Reading a designed interface on HslJ, one mutation at a time

Our target is heat shock protein HslJ from Taibaiella, and the sequence shown may be one domain of it. The binder is a minibinder of 91 residues.

Target sequence: MRYLLVLSLFALASCSATRQTGKSADTAAKASLKGTVWTLSRIPGTEMEKTRKPVTILLSDTSARYGGYGGCNGYGGDYVLNGDSLKLGEVLATMMACKPGSHTENNFFKALRETNMYQISGDKLLLKNGNTTLAELTRSKKD
Starting binder: MKPLSKKELRDLAKEMSKMGEFFDLLYVKGDRAYAVEYEPDEENPDEYVFVFNEYKKIGRRLRKLRKIGQFKDLDKAVKAAYRVQRRLERQ

Here is the predicted structure of the unmutated complex.
Amino acid sequence: MRYLLVLSLFALASCSATRQTGKSADTAAKASLKGTVWTLSRIPGTEMEKTRKPVTILLSDTSARYGGYGGCNGYGGDYVLNGDSLKLGEVLATMMACKPGSHTENNFFKALRETNMYQISGDKLLLKNGNTTLAELTRSKKD
Amino acid sequence: MKPLSKKELRDLAKEMSKMGEFFDLLYVKGDRAYAVEYEPDEENPDEYVFVFNEYKKIGRRLRKLRKIGQFKDLDKAVKAAYRVQRRLERQ
């Protein structure tokens, strides 16, 4: 019975080649500001202590909300984004007492409040005021 | 701060659930704020829970007033957040 060979050809014709062409875009594309979790790497002119939680920000892709952790407190607010112009507004945070000697959370919140521009280069986000870099962040890995 | 639609709340909760522990501000009106945390359940740390708290806004700081509730189910969390937001809009 030789018609069994015909059934195997249906599995090969079902569009597998067109769904695999997207790989080249992933390695060349820089991260998007919105919808990416960013982890604080550096605040120029300061040393960062180890924090209880990673210092993070996410600007929501679907609303003008941002949020995350500043190291020990949660925080959030609204953002305004126009091209490279970014304003994070008031930056509202909870009131947990951080470890004695901590300074990174307050320095980060100050950087957020003073931000008026941003720049992305690969996996790095720079929060800026004019040409001055206020904070450097690195794209967090999604699980 | 503009209230979020039900769809926007769902999308935000989905974004949060992909990150492990996270904090986000849901709504602010006057001296009241509502925020959600996504955090490990104390009894089962491999599972995460949405925790809703009410805060008093004092300048840029949020003093916790009470826990409103906690939910493992995303749809229940969204419904609860929307209900709180609507209550505040009527005040």

The site on the target is mostly strands: Thr56 to Leu59, Arg65 to Tyr69, and Gly74 to Asp78. Beside them lie a loop from Glu90 to Met95 and a helix carrying Glu105, Asn106, Phe109 and Arg113. So the surface mixes greasy patches, glycines, exposed backbone and charges of both signs.

The starting binder meets it with two strands. Its first, around Phe22 to Leu26, exchanges backbone hydrogen bonds with target residues Arg65, Gly68 and Tyr69. Its fourth, around Arg61 to Arg63, runs along the target's loop at Ala93 to Met95. Binder helix 1 covers Leu58 to Thr62.

Nothing here is measured: the structures are computed, and every effect I report rests on how a structure prediction model scores the interface. Each design changes the current lead, and replaces it only if predicted to bind better.

The first design carries L4F. Leu4 sits in the binder's N-terminal loop and packs against the target's Arg65. The mutation is predicted to be harmless, with no real change, so the starting binder remains the current lead. Phe4 makes only slight contact with Arg65. The larger ring seems to find no extra surface to cover here.

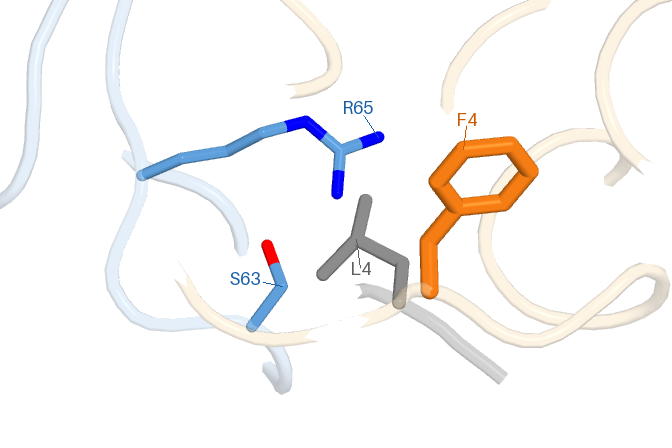
Close-up of L4F with target residues Ser63 and Arg65; the old side chain is gray, the new one orange and the target's residues blue. Each close-up shows one of several predicted models, with close polar atoms joined by dashes; some don't hold up in repeat predictions, and the text doesn't count them.

Next is M19K, on binder helix 1. Met19 packs on the target's Val37 and Leu58, so this trades a greasy side chain for a charged one. The result is a predicted gain, and M19K joins the current lead. Lys19 still packs on Val37, and its side chain now hydrogen-bonds to the backbone of Gly35 and forms a salt bridge with Asp143. A positive charge near an acidic residue is the likely benefit.

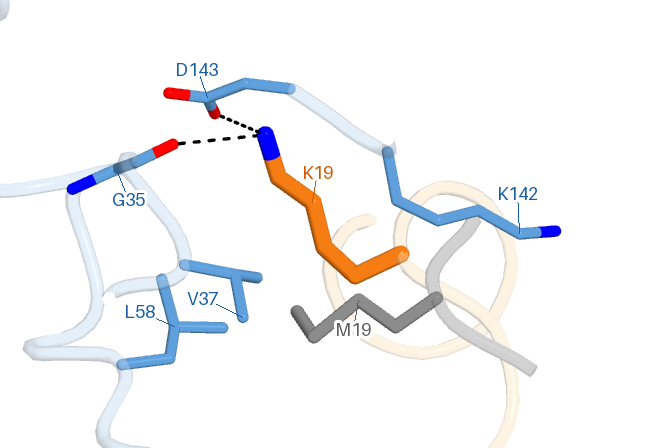
Close-up of M19K with target residues Gly35, Val37, Leu58, Lys142 and Asp143.

One stretch along the same helix, the mutation is E15T. Glu15 packs on the target's Leu58 and Ser60, and its side chain hydrogen-bonds to Ser60 and to the backbone of Asp61. This design is predicted to bind more weakly, and the lead stands. Thr15 only grazes Leu58, and those hydrogen bonds are gone. Threonine is probably too short to replace them.

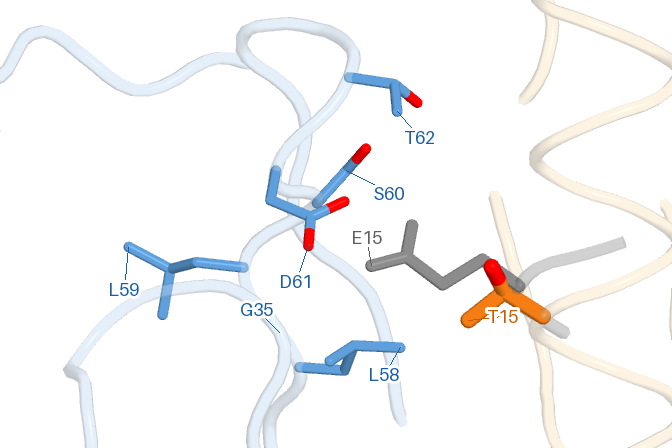
Close-up of E15T with target residues Gly35, Leu58, Leu59, Ser60, Asp61 and Thr62.

Now to binder strand 1, with L25D. The side chain of Leu25 packs on the target's Gly76 and Leu92, while its backbone hydrogen-bonds to Arg65. Here we see a large predicted loss, so the mutation is dropped. The backbone bond survives, but the packing disappears, and neighboring Phe22 and Phe23 each lose a contact too. A negative charge is likely a poor match for a greasy spot.

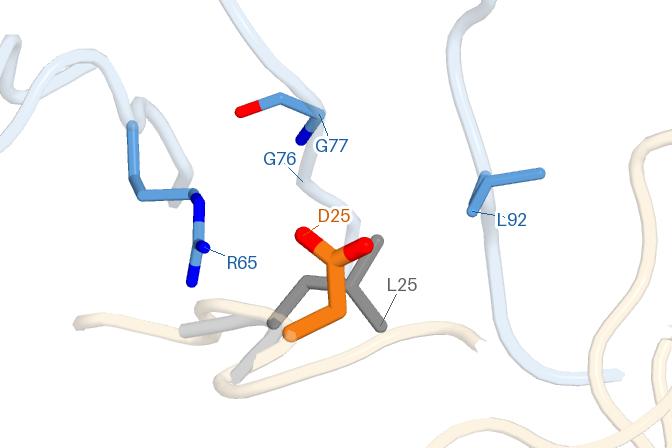
Close-up of L25D with target residues Arg65, Gly76, Gly77 and Leu92.

P3E goes back to the N-terminal loop, where Pro3 just brushes the target's Arg65. You might expect a glutamate near an arginine to help. Yet the mutation is predicted to be harmful, and it is not kept. Glu3 holds no steady contact with the target, so the hoped-for charge pairing doesn't appear. The contacts alone don't explain why the result is worse.

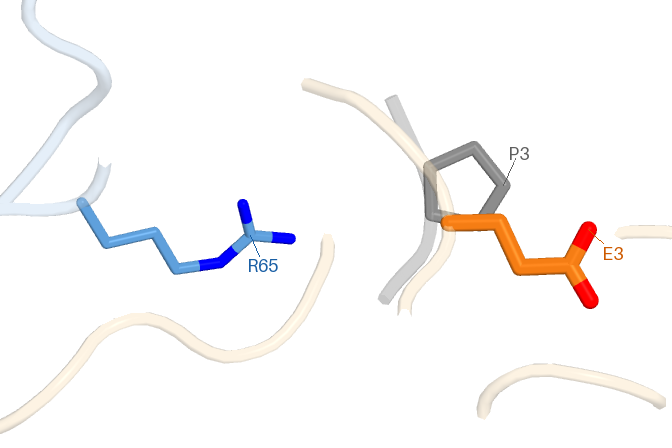
Close-up of P3E with target residue Arg65.

The following design has F23N, in the middle of binder strand 1. Phe23 pairs backbone to backbone with the target's Gly68, and its ring packs on Tyr69, Gly74, Tyr75 and Thr94. With asparagine, the design is expected to be a weaker binder, and the current lead is unchanged. Asn23 packs only on Gly74, and its side chain hydrogen-bonds to the backbone of Gly68. One polar contact probably can't repay the loss of so much greasy packing.

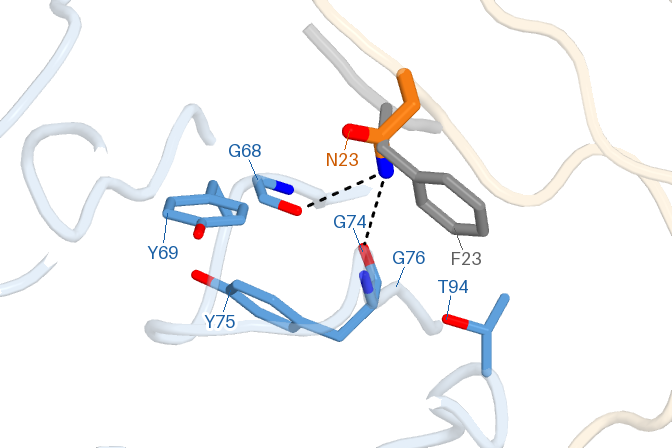
Close-up of F23N with target residues Gly68, Tyr69, Gly74, Tyr75, Gly76 and Thr94.

At the same position comes F23W, which swaps one aromatic ring for a larger one. It starts from the same Phe23 contacts with Gly68, Tyr69, Gly74, Tyr75 and Thr94. No meaningful difference is predicted, and the lead keeps its phenylalanine. Trp23 recovers every one of those contacts. The site appears to accept either aromatic, without rewarding the extra size.

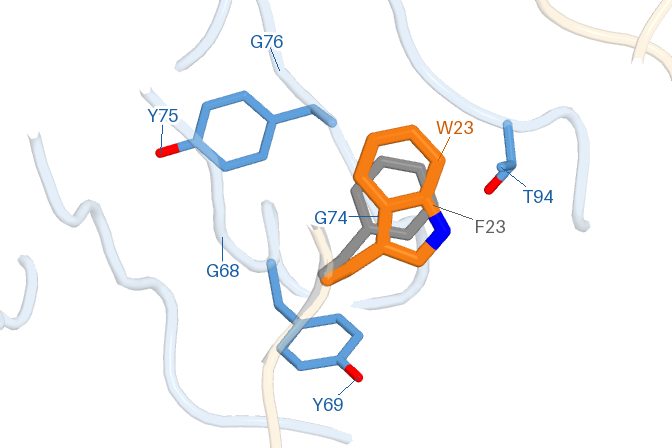
Close-up of F23W with target residues Gly68, Tyr69, Gly74, Tyr75, Gly76 and Thr94.

We move to binder strand 4 and R61F. Arg61 is busy: it packs on the target's Ala93 and Met95, its side chain hydrogen-bonds to the backbone of Thr94 and to Asn106, and it forms a salt bridge with Glu105. Replacing it brings a predicted loss, and Arg61 stays. Phe61 packs on Met95 alone. A phenylalanine can't supply the charge or the hydrogen bonds, which is the likely reason.

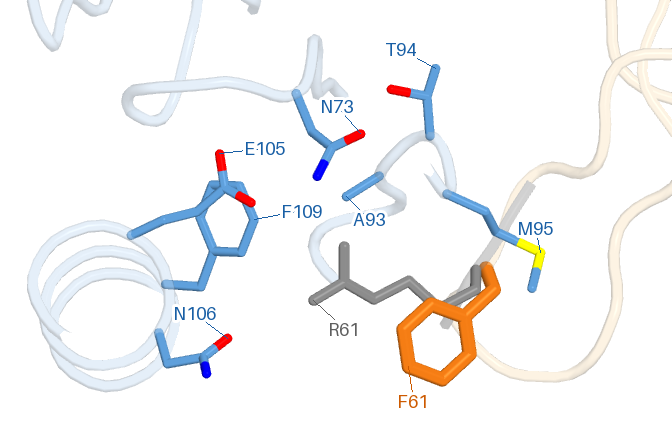
Close-up of R61F with target residues Asn73, Ala93, Thr94, Met95, Glu105, Asn106 and Phe109.

R61I puts a smaller, branched greasy side chain in the same place, giving up the same set of contacts with Ala93, Thr94, Met95, Glu105 and Asn106. It too is predicted to bind more weakly, and it goes no further. Like the phenylalanine, Ile61 keeps only Met95. Since an aromatic and an aliphatic side chain both fall short, the polar contacts look like the part that matters.

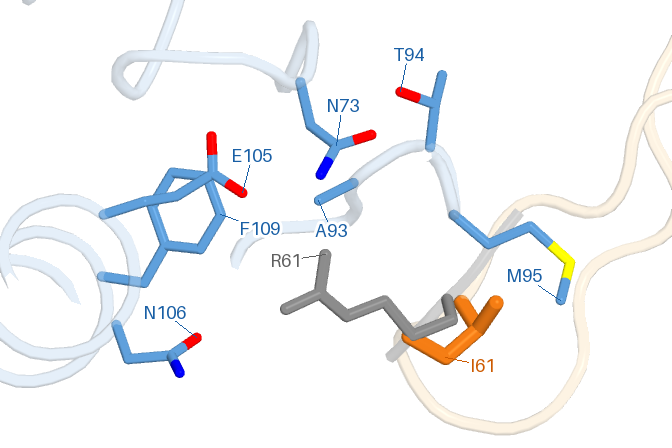
Close-up of R61I with target residues Asn73, Ala93, Thr94, Met95, Glu105, Asn106 and Phe109.

Two residues along is R63Q. Arg63 packs on the target's Met95 and makes no charge pair with the target. The mutation is predicted to be harmless, neither better nor worse, so the lead is as before. Gln63 packs on Met95 just as the arginine does. The positive charge seems to do little at this position.

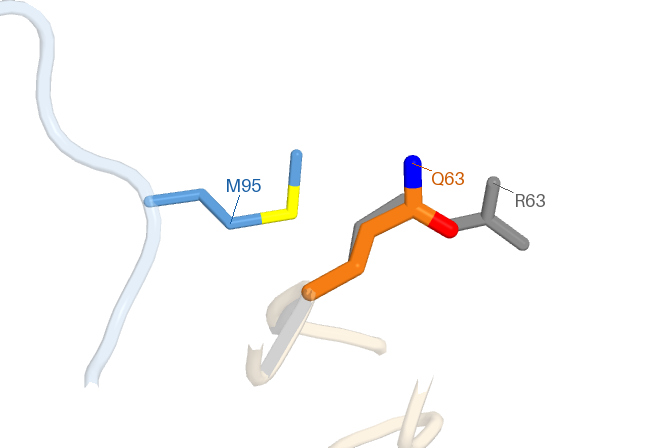
Close-up of R63Q with target residue Met95.

F23M returns to the center of strand 1, where Phe23 packs on Tyr69, Gly74, Tyr75 and Thr94 and pairs with Gly68. Methionine is greasy and flexible, but it has no ring. The design is expected to be a weaker binder and is set aside. Met23 still packs on Gly74, Tyr75 and Thr94, but loses Tyr69 and the backbone pairing with Gly68. Greasiness alone seems not to be enough here; an aromatic ring suits the spot better.

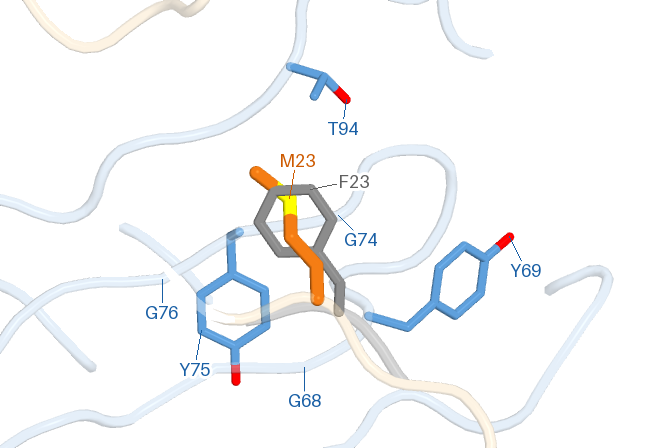
Close-up of F23M with target residues Gly68, Tyr69, Gly74, Tyr75, Gly76 and Thr94.

At the very start of the binder is M1Q. Met1 packs on the target's Arg65, Gly77 and Asp78. A predicted loss follows, and Met1 is retained. Gln1 still packs on Arg65 and gains a hydrogen bond to Asp78, but no longer packs on Gly77. The new polar contact apparently doesn't make up for the lost greasy one.

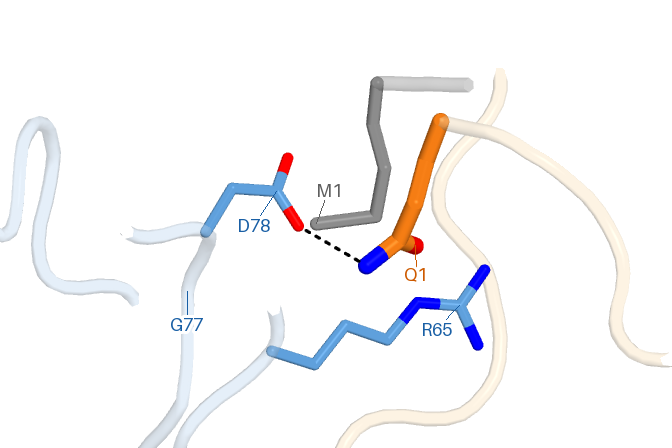
Close-up of M1Q with target residues Arg65, Gly77 and Asp78.

E37I, on binder strand 2, removes a side chain that hydrogen-bonds to the target's Tyr69. Losing a hydrogen bond sounds costly. Even so, the design is predicted to bind about as well as the current lead, which stays put. Ile37 scarcely reaches Tyr69. That one hydrogen bond seems to carry little weight in the prediction.

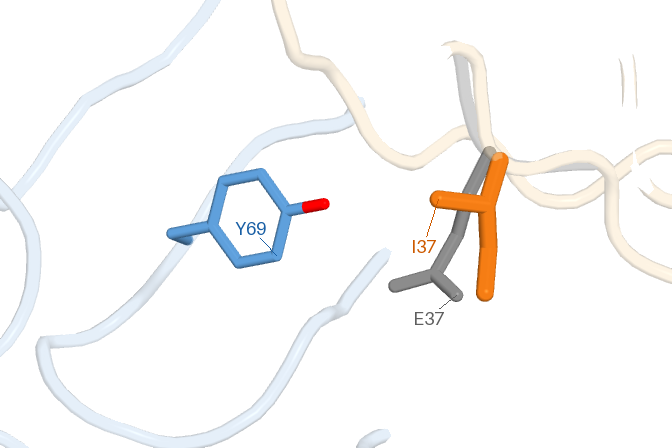
Close-up of E37I with target residue Tyr69.

Position 25 comes up again with L25I. Leu25 packs on the target's Gly76 and Leu92 and hydrogen-bonds through its backbone to Arg65. The exchange makes no clear predicted difference, and leucine remains in the lead. Ile25 keeps all three contacts. The two side chains are equally greasy and similar in size, so this is easy to accept.

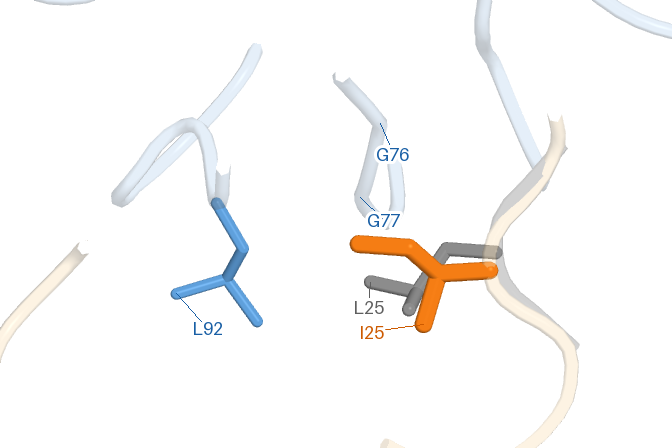
Close-up of L25I with target residues Gly76, Gly77 and Leu92.

L25F tests a larger greasy side chain against the same Leu25 contacts: Gly76, Leu92 and the backbone bond to Arg65. This one is predicted to be harmful, and the lead is untouched. Phe25 keeps just a faint contact with Arg65. The ring is probably too bulky for a place that takes leucine or isoleucine.

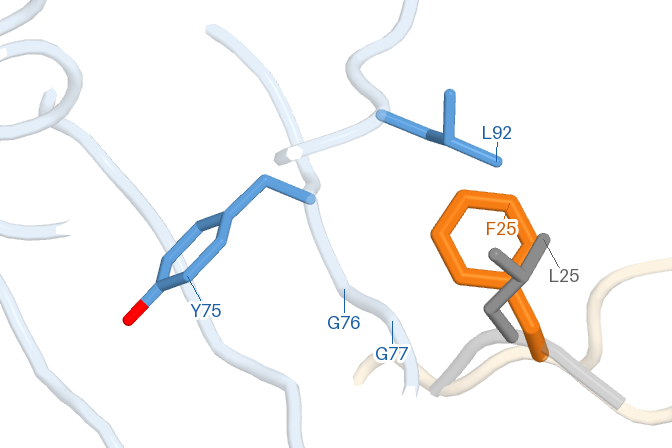
Close-up of L25F with target residues Tyr75, Gly76, Gly77 and Leu92.

Between those two positions sits Asp24, and the mutation is D24M. Asp24 lightly touches the target's Arg65, Tyr66 and Gly67. The design is predicted to bind more tightly, and it becomes the current lead, now with both M19K and D24M. Met24 packs on Leu58, Arg65, Tyr66 and Gly67. A long greasy side chain likely covers surface that the short acid leaves open. Two backbone hydrogen bonds elsewhere vanish from the model, yet the prediction still improves.

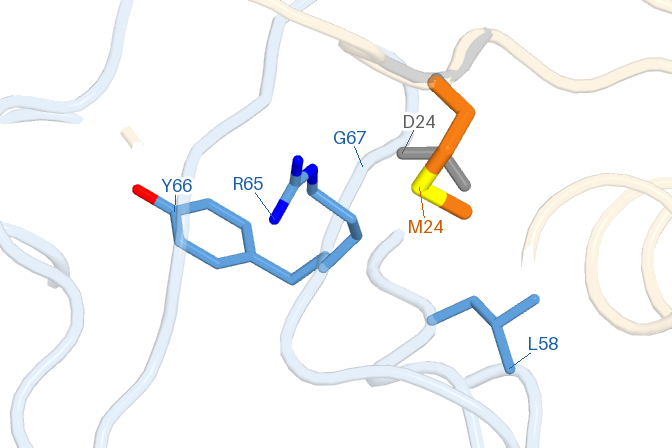
Close-up of D24M with target residues Leu58, Arg65, Tyr66 and Gly67.

Then comes F22L, made on that new lead. Phe22 packs broadly on the target's Val37, Thr56, Ile57, Leu58, Gly67 and Gly68. Despite that, the change to leucine is predicted to be harmless, and phenylalanine is kept. Leu22 packs only on Leu58, while its backbone hydrogen-bonds to Tyr69. A few backbone hydrogen bonds also appear elsewhere, which may offset the lost packing.

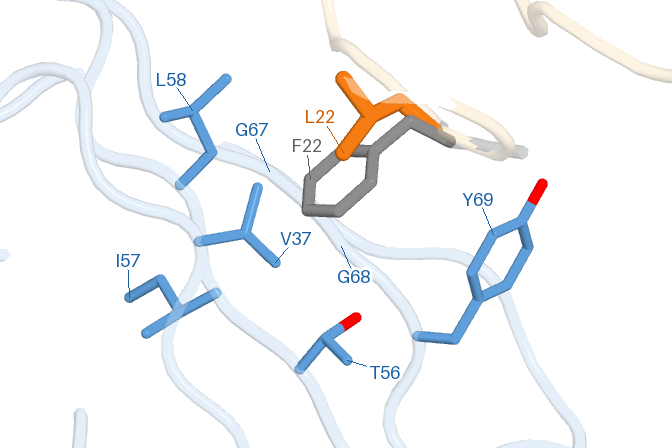
Close-up of F22L with target residues Val37, Thr56, Ile57, Leu58, Gly67, Gly68 and Tyr69.

That leaves the starting binder plus M19K and D24M as the best design overall, with a large predicted gain over the start.

Final binder: MKPLSKKELRDLAKEMSKKGEFFMLLYVKGDRAYAVEYEPDEENPDEYVFVFNEYKKIGRRLRKLRKIGQFKDLDKAVKAAYRVQRRLERQ

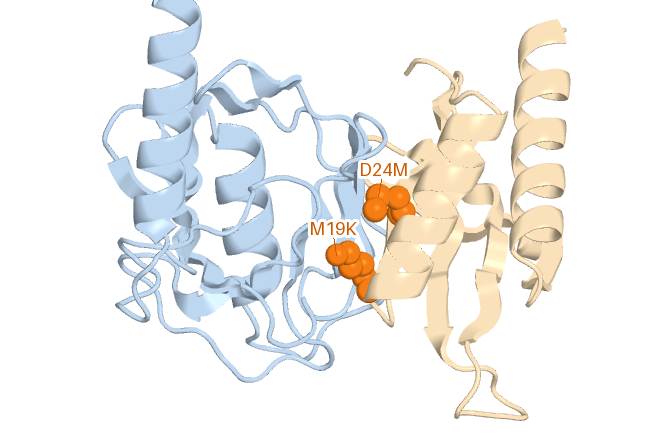
The whole final complex, with the target in pale blue, the binder in pale orange, and the side chains that differ from the start as orange spheres.

In this final model, Lys19 keeps its hydrogen bond to the backbone of Gly35, but its salt bridge with Asp143 is no longer seen. So I would hold that part of the explanation loosely.

What does this target want from a binder? The predictions favor a greasy first strand. Position 23 wants an aromatic ring, Phe or Trp, against Tyr69, Gly74, Tyr75 and Thr94. Position 25 wants a mid-sized aliphatic, Leu or Ile, against Gly76 and Leu92; a charge is worst there, and a bulky ring also hurts. Position 24 gains from methionine over aspartate, while position 22 tolerates Phe or Leu.

Around that strand, polar side chains earn their place where they have partners. The predictions favor Arg at 61, near Thr94 and Asn106, Glu at 15, near Ser60 and Asp61, and Lys at 19, near Gly35. Met is preferred to Gln at position 1, and Pro to Glu at 3, though that last preference is unexplained. Positions 4, 37 and 63 look forgiving of the single changes seen here.

The things to avoid, then, are a charge buried against Leu92, a greasy replacement for Arg61, and the assumption that any new hydrogen bond pays for lost packing. Whether the final design truly binds HslJ is a question only an experiment can answer.